# Side-chain swaps in an antibody Fv against a Pseudomonas SAM-dependent methyltransferase

The target was a SAM-dependent methyltransferase from Pseudomonas.

Target sequence: MKEEFERALLSKFPEIFEITDDAPDDFLWGIHCGDGWAPLISIMCQQLQLHVETTGGPQIVAKQIKHKMGILRCVFADTDDYSNGVIDTAVGMSFVTCEMCGNKGGLARGSRGWIRVLCDQCRLADPG

Starting Fv, numbered sequentially along each chain: VH: QVQLVQSGAEVKKPGSSVKVSCKASGYTFTKHLLHWVRQAPGQGLEWIGVIRISSGSTAYNQKFKGRATITADKSTSTAYMELSSLRSEDTAVYYCARAVTIGGRVVGILDVWGQGTLVTVSS VL: QIQLTQSPSSLSASVGDRVTITCSASSSVGLMYWYQQKPGKAPKAWIYKTSNLESGVPSRFSGSGSGTDYTLTISSLQPEDFATYYCQQDWRVRLTFGGGTKVEIK

All structures and changes in binding were predicted by computation, and none was confirmed by measurement.

## Round 1: heavy p.Arg52His

Histidine replaced heavy Arg52 in CDR-H2. The arginine had formed a salt bridge with target Asp25, hydrogen-bonded to the target backbone at Asp21 and Ala23, and rested against target Leu28. Taken alone, the variant was predicted to bind far less tightly than the starting Fv, which remained the working design. No reliable binding pose emerged. Histidine, shorter and mostly neutral, probably could not span this acidic loop.

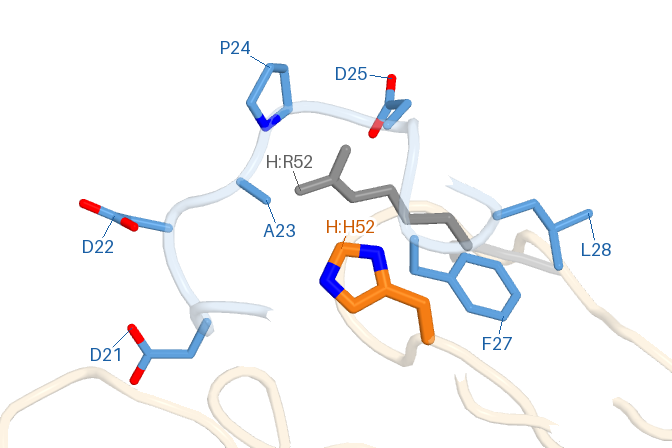
Heavy p.Arg52His near target Asp21, Ala23 and Asp25, with the old side chain gray, the new one orange and target residues blue. These views use one predicted model apiece and draw its polar contacts as dashes; the text goes by what most predictions agree on, which may be fewer bonds.

## Round 2: light p.Leu31Tyr and p.Trp91Phe

Light Leu31 in CDR-L1 had no consistent target contact, while light Trp91 in CDR-L3 lay against the target's helical Glu6, Arg7 and Leu10. Following their swaps to tyrosine and phenylalanine, the Fv was predicted to bind more strongly, and both entered the working design.

Light Tyr31 met target Pro14 and hydrogen-bonded to target Glu18, while light Phe91 kept the helix contacts and added target Glu3. Tyrosine's ring and hydroxyl plausibly suited a proline beside a carboxylate, but neither swap was tested separately.

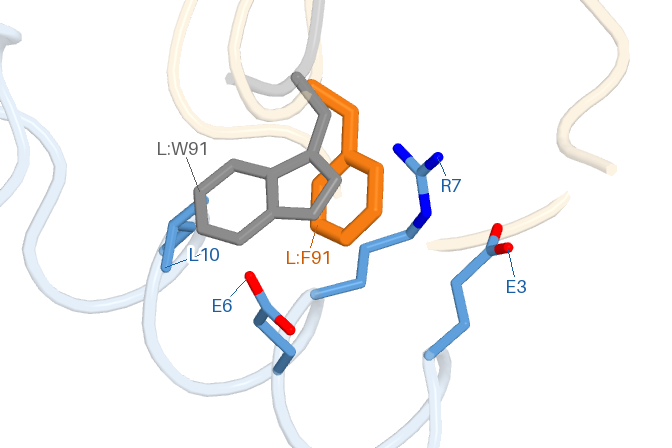
Light p.Trp91Phe beside target Glu3, Glu6, Arg7 and Leu10.

## Round 3: heavy p.Arg52Tyr and light p.Phe91Ser

Tyrosine replaced heavy Arg52, the partner of target Asp25, and serine replaced light Phe91 on the target helix. With these swaps, the modelled Fv gripped far worse than the working design, and both were dropped. It could not be placed with confidence. Lost charge pairing and lost aromatic packing may each have contributed.

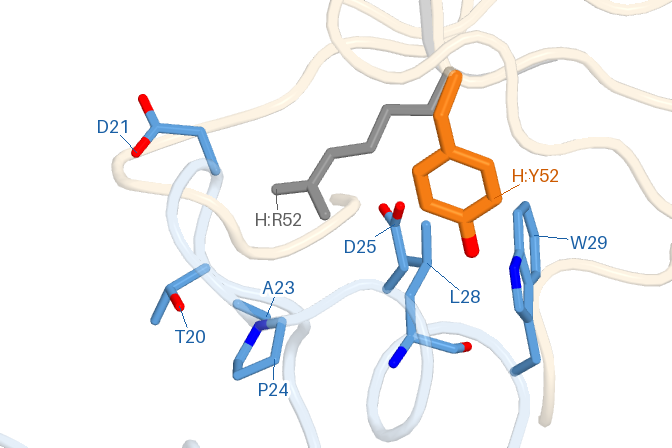
Heavy p.Arg52Tyr, overlaid on the earlier pose, near target Asp21, Asp25 and Leu28.

## Round 4: heavy p.Val106Ala and light p.Ser28Tyr

Heavy Val106 in CDR-H3, which held target Ile19 through packing and a backbone hydrogen bond, became alanine. Light Ser28, which grazed target Arg7 and Ser11, became tyrosine. The pair appeared severely detrimental to predicted binding and was set aside. With no dependable pose, the cause stayed open: alanine may have offered too little surface, or tyrosine may have crowded the helix.

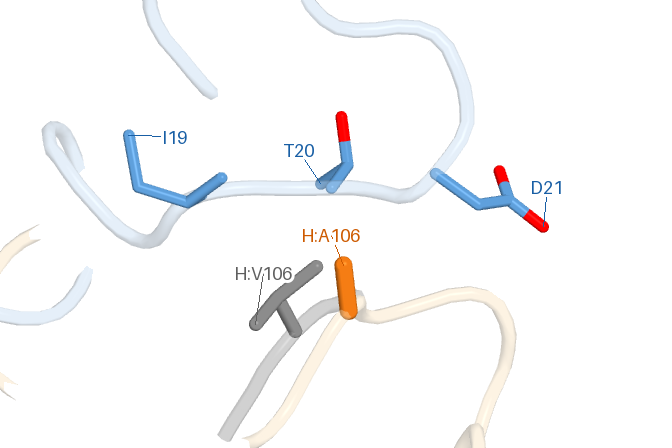
Heavy p.Val106Ala beside target Ile19, Thr20 and Asp21.

## Round 5: heavy p.Thr58Ala and light p.Gly30Tyr

Alanine replaced heavy Thr58, which skimmed target Trp29, and tyrosine replaced light Gly30, in faint contact with target Leu10, Ser11 and Pro14. This variant was expected to bind less tightly than the working design and was not kept.

Light Tyr30 settled on target Pro14, but light Tyr31 lost that contact, and light Arg92 and Arg94 lost theirs with target Trp29. The added ring seemed to displace existing interactions, although the alanine's share was unresolved.

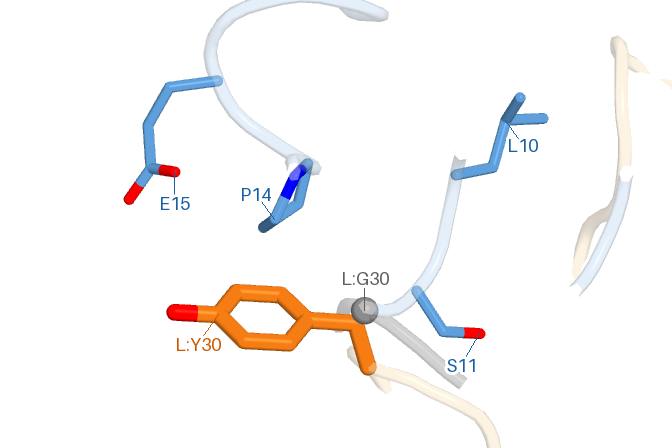
Light p.Gly30Tyr near target Leu10, Ser11, Pro14 and Glu15.

## Round 6: heavy p.Leu33Phe

Heavy Leu33 in CDR-H1 only brushed target Leu28. Following its swap to phenylalanine, the Fv was computed to bind about as strongly as before, and leucine stayed.

The ring packed against target Leu28, and light Arg92 gained a hydrogen bond to that residue's backbone. However, heavy Arg52 lost its contact there, and light Arg92 gave up its salt bridge to target Glu6 and its packing against target Trp29. Gains and losses apparently cancelled.

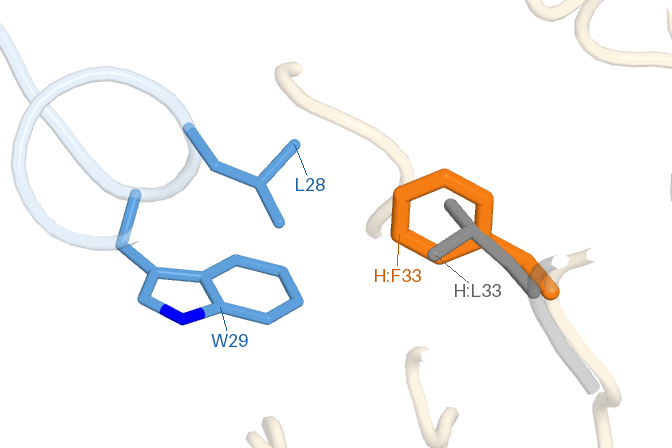
Heavy p.Leu33Phe beside target Leu28 and Trp29.

## Round 7: heavy p.Gly104Leu

Heavy Gly104 in CDR-H3 shared a backbone hydrogen bond with target Asp21. With leucine there, the modelled Fv gripped worse, so glycine was retained.

The bond survived, heavy Leu104 and Val106 both packed against target Asp21, and light Arg92 bonded to the backbone of target Phe17. These added contacts did not explain the decline. Perhaps the loop needed glycine's flexibility, or covering a carboxylate with hydrocarbon was costly.

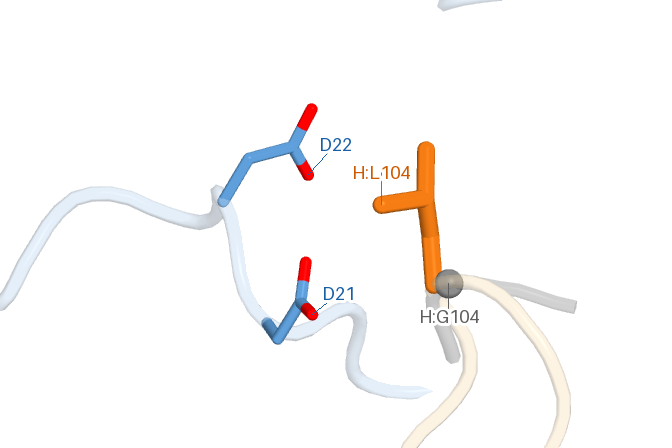
Heavy p.Gly104Leu next to target Asp21 and Asp22.

## Round 8: heavy p.Arg52Phe

Phenylalanine replaced heavy Arg52, which bonded to target Asp21, Ala23 and Asp25. The swap appeared highly detrimental to computed binding and was rejected. No trustworthy pose was found, presumably because a nonpolar ring supplied neither the charge nor the hydrogen-bond donors of arginine.

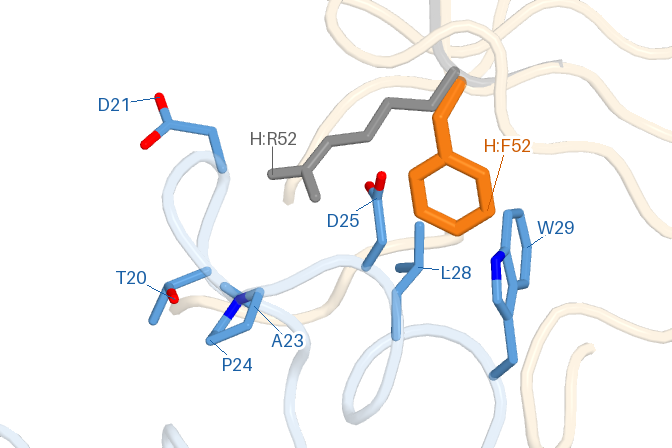
Heavy p.Arg52Phe, laid onto the earlier pose, near target Asp21, Ala23 and Asp25.

## Round 9: heavy p.Ser55Tyr and light p.Tyr31Asn

Heavy Ser55 in CDR-H2, hydrogen-bonded to target Asp25, became tyrosine. Light Tyr31, which engaged target Pro14 and Glu18, became asparagine. The variant was predicted to bind far less tightly than the working design and was discarded. Its placement was uncertain. Tyrosine may have been too bulky for the serine's site, and asparagine too short to keep the ring's contacts.

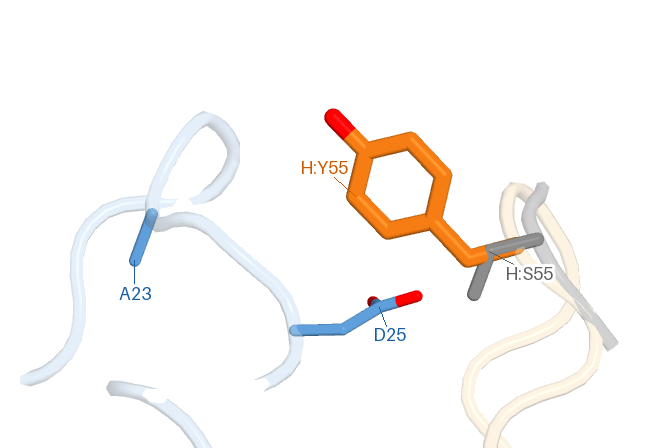
Heavy p.Ser55Tyr, superimposed on the earlier pose, beside target Ala23 and Asp25.

## Round 10: heavy p.Ser57Asp

Heavy Ser57 in CDR-H2 touched target Asp25 and Trp29 and hydrogen-bonded to the latter. Following its swap to aspartate, the Fv was predicted to bind more weakly, and serine stayed. The contacts persisted, but the new carboxylate sat close to target Asp25, making repulsion the likely cost.

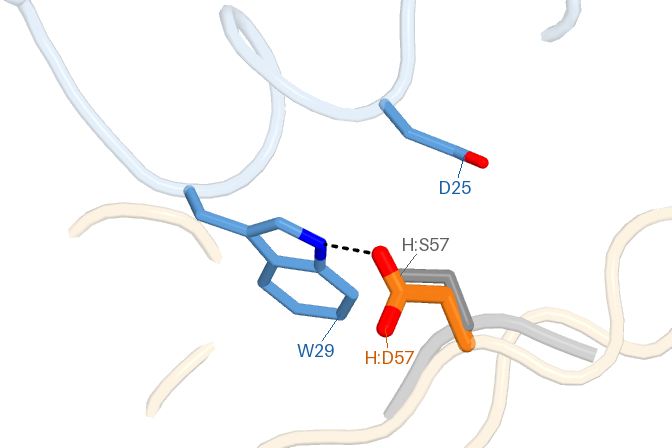
Heavy p.Ser57Asp with target Asp25 and Trp29.

## Round 11: heavy p.Arg52Tyr

Heavy Arg52, which held the target loop around Asp25, again became tyrosine, now alone. With this swap, the modelled Fv gripped far worse, and arginine was kept. No convincing pose formed even with light Phe91 intact, suggesting that a hydroxyl could not replace the charged guanidinium group.

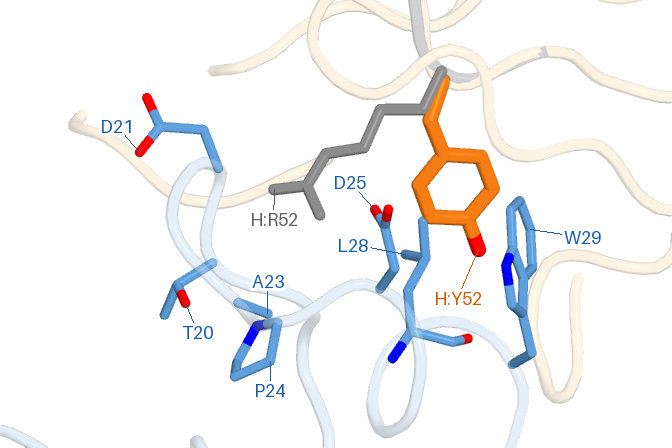
Heavy p.Arg52Tyr, placed on the earlier pose, among target Asp21, Ala23, Asp25 and Leu28.

## Round 12: heavy p.Ser55Asp

Aspartate replaced heavy Ser55, a hydrogen-bond partner of target Asp25. The swap appeared strongly detrimental to predicted binding and was dropped.

Two negative charges now faced each other. Heavy Arg52 also lost its hydrogen bond to target Asp21, and heavy Ser57 and light Arg94 lost theirs to target Trp29. Local repulsion probably unsettled the wider network.

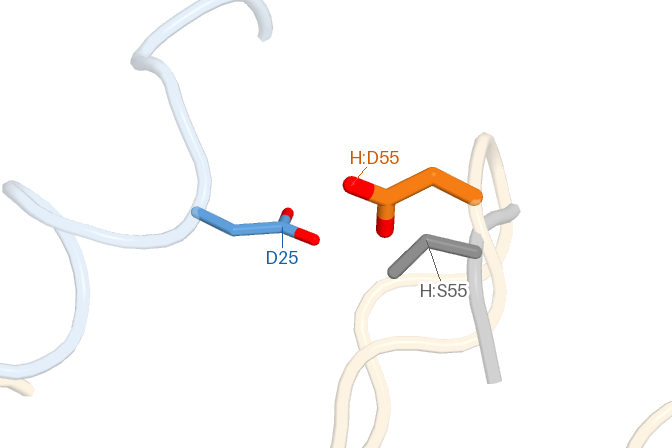
Heavy p.Ser55Asp beside target Asp25.

## Round 13: heavy p.Ser57Lys and light p.Arg92His

Lysine replaced heavy Ser57 beside target Asp25 and Trp29. Histidine replaced light Arg92 in CDR-L3, which had paired with target Glu6, lain against target Leu10, Phe27 and Trp29, and bonded to the backbone of that phenylalanine. The variant was expected to bind far less tightly than the working design and was not adopted. It had no reliable pose. Lysine may have been too long despite its complementary charge, or histidine too small for its site.

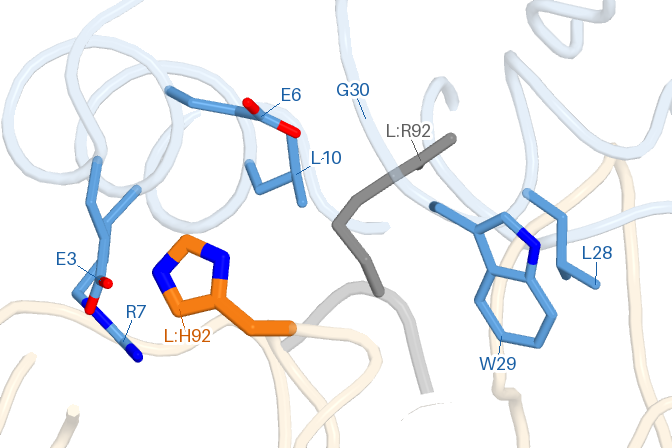
Light p.Arg92His, overlaid on the earlier pose, near target Glu6, Leu10 and Trp29.

## Round 14: heavy p.Val106Tyr

Heavy Val106 lay against target Ile19 and shared a backbone hydrogen bond with it. Following its swap to tyrosine, the Fv was predicted to bind more strongly and became the working design. Tyrosine preserved both interactions and also reached target Asp21 and Leu28. The larger side chain probably covered more of the loop without disturbing the backbone pairing.

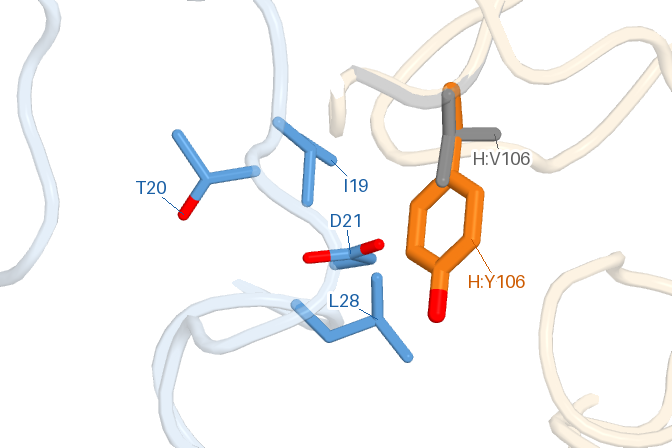
Heavy p.Val106Tyr among target Ile19, Asp21 and Leu28.

## Round 15: light p.Arg92Trp

Light Arg92 formed a salt bridge with target Glu6, touched target Leu10 and Trp29, and bonded to the backbone of target Phe27. With tryptophan there, the modelled Fv gripped better, and the swap was carried forward.

The indole hydrogen-bonded to target Glu6 and nestled among the target's Leu10, Phe17, Ile19, Phe27, Trp29, Gly30 and Ile31. The backbone of light Val29 gained a bond to target Ser11. Filling this largely hydrophobic patch apparently outweighed losing the salt bridge, the packing of heavy Val50 and hydrogen bond of heavy Ser57 with target Trp29, and the contact of heavy Tyr106 with target Leu28.

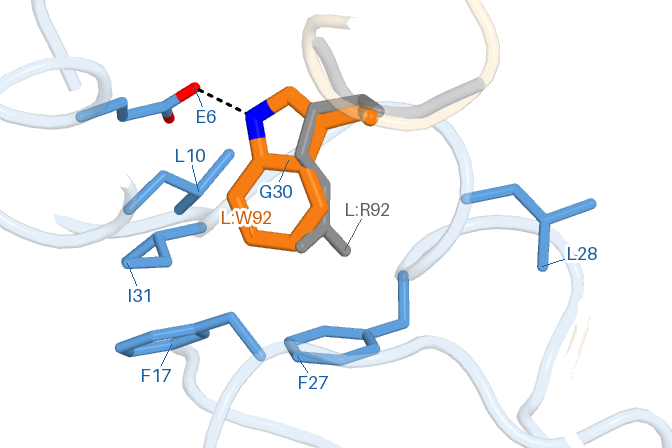
Light p.Arg92Trp among target Glu6, Leu10, Phe17, Phe27 and Ile31.

## Round 16: heavy p.Ala59Met

Methionine replaced heavy Ala59 in CDR-H2, which rested on target Trp29. The swap appeared largely inconsequential for predicted binding, and alanine remained. Methionine touched the same residue, so its extra length seemingly found no further partner.

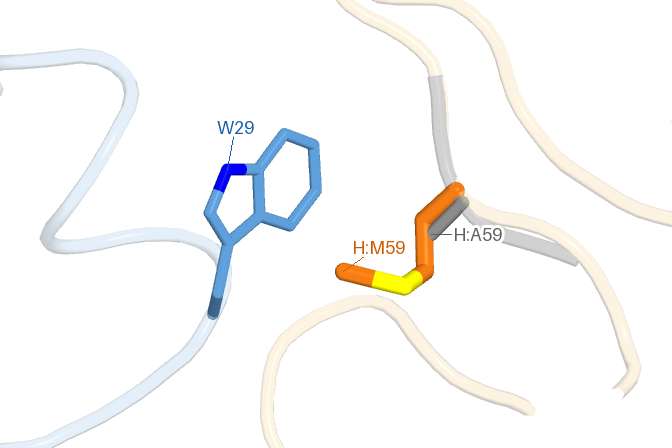
Heavy p.Ala59Met beside target Trp29.

## The resulting design

The best design carried light p.Leu31Tyr, p.Trp91Phe and p.Arg92Trp with heavy p.Val106Tyr. It was predicted to bind far better than the starting Fv, through a confidently modelled interface.

Final Fv: VH: QVQLVQSGAEVKKPGSSVKVSCKASGYTFTKHLLHWVRQAPGQGLEWIGVIRISSGSTAYNQKFKGRATITADKSTSTAYMELSSLRSEDTAVYYCARAVTIGGRYVGILDVWGQGTLVTVSS VL: QIQLTQSPSSLSASVGDRVTITCSASSSVGYMYWYQQKPGKAPKAWIYKTSNLESGVPSRFSGSGSGTDYTLTISSLQPEDFATYYCQQDFWVRLTFGGGTKVEIK

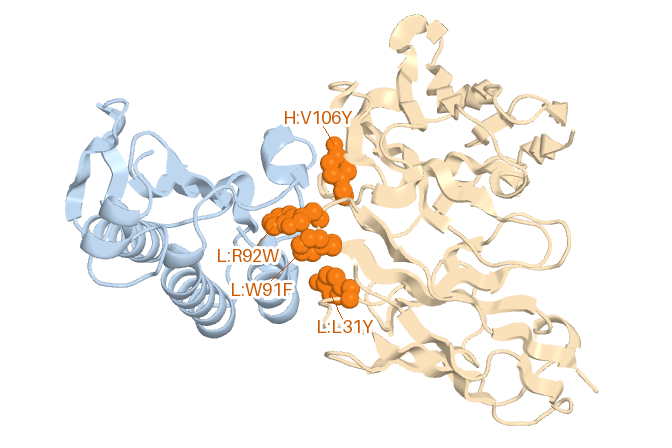
The final complex, with the target pale blue, the binder pale orange and side chains that differ from the start as orange spheres.

## What the predictions favored

At the target's acidic loop, the predictions favored arginine at heavy 52, supported by small, neutral serines at heavy 55 and 57. Along CDR-H3 they favored backbone pairing with the target, with glycine at heavy 104 and tyrosine at heavy 106. In the light chain they preferred aromatic residues: tryptophan at 92 for the hydrophobic patch, and tyrosine at 31 together with phenylalanine at 91 for the helical surface.

They disfavored rings in place of heavy Arg52, negative charge near target Asp25 and leucine at heavy 104, while extra bulk at heavy 33 or 59 made little difference. Larger side chains tended to help where they reached additional target residues and left the polar contacts of heavy Arg52 and Ser55 in place.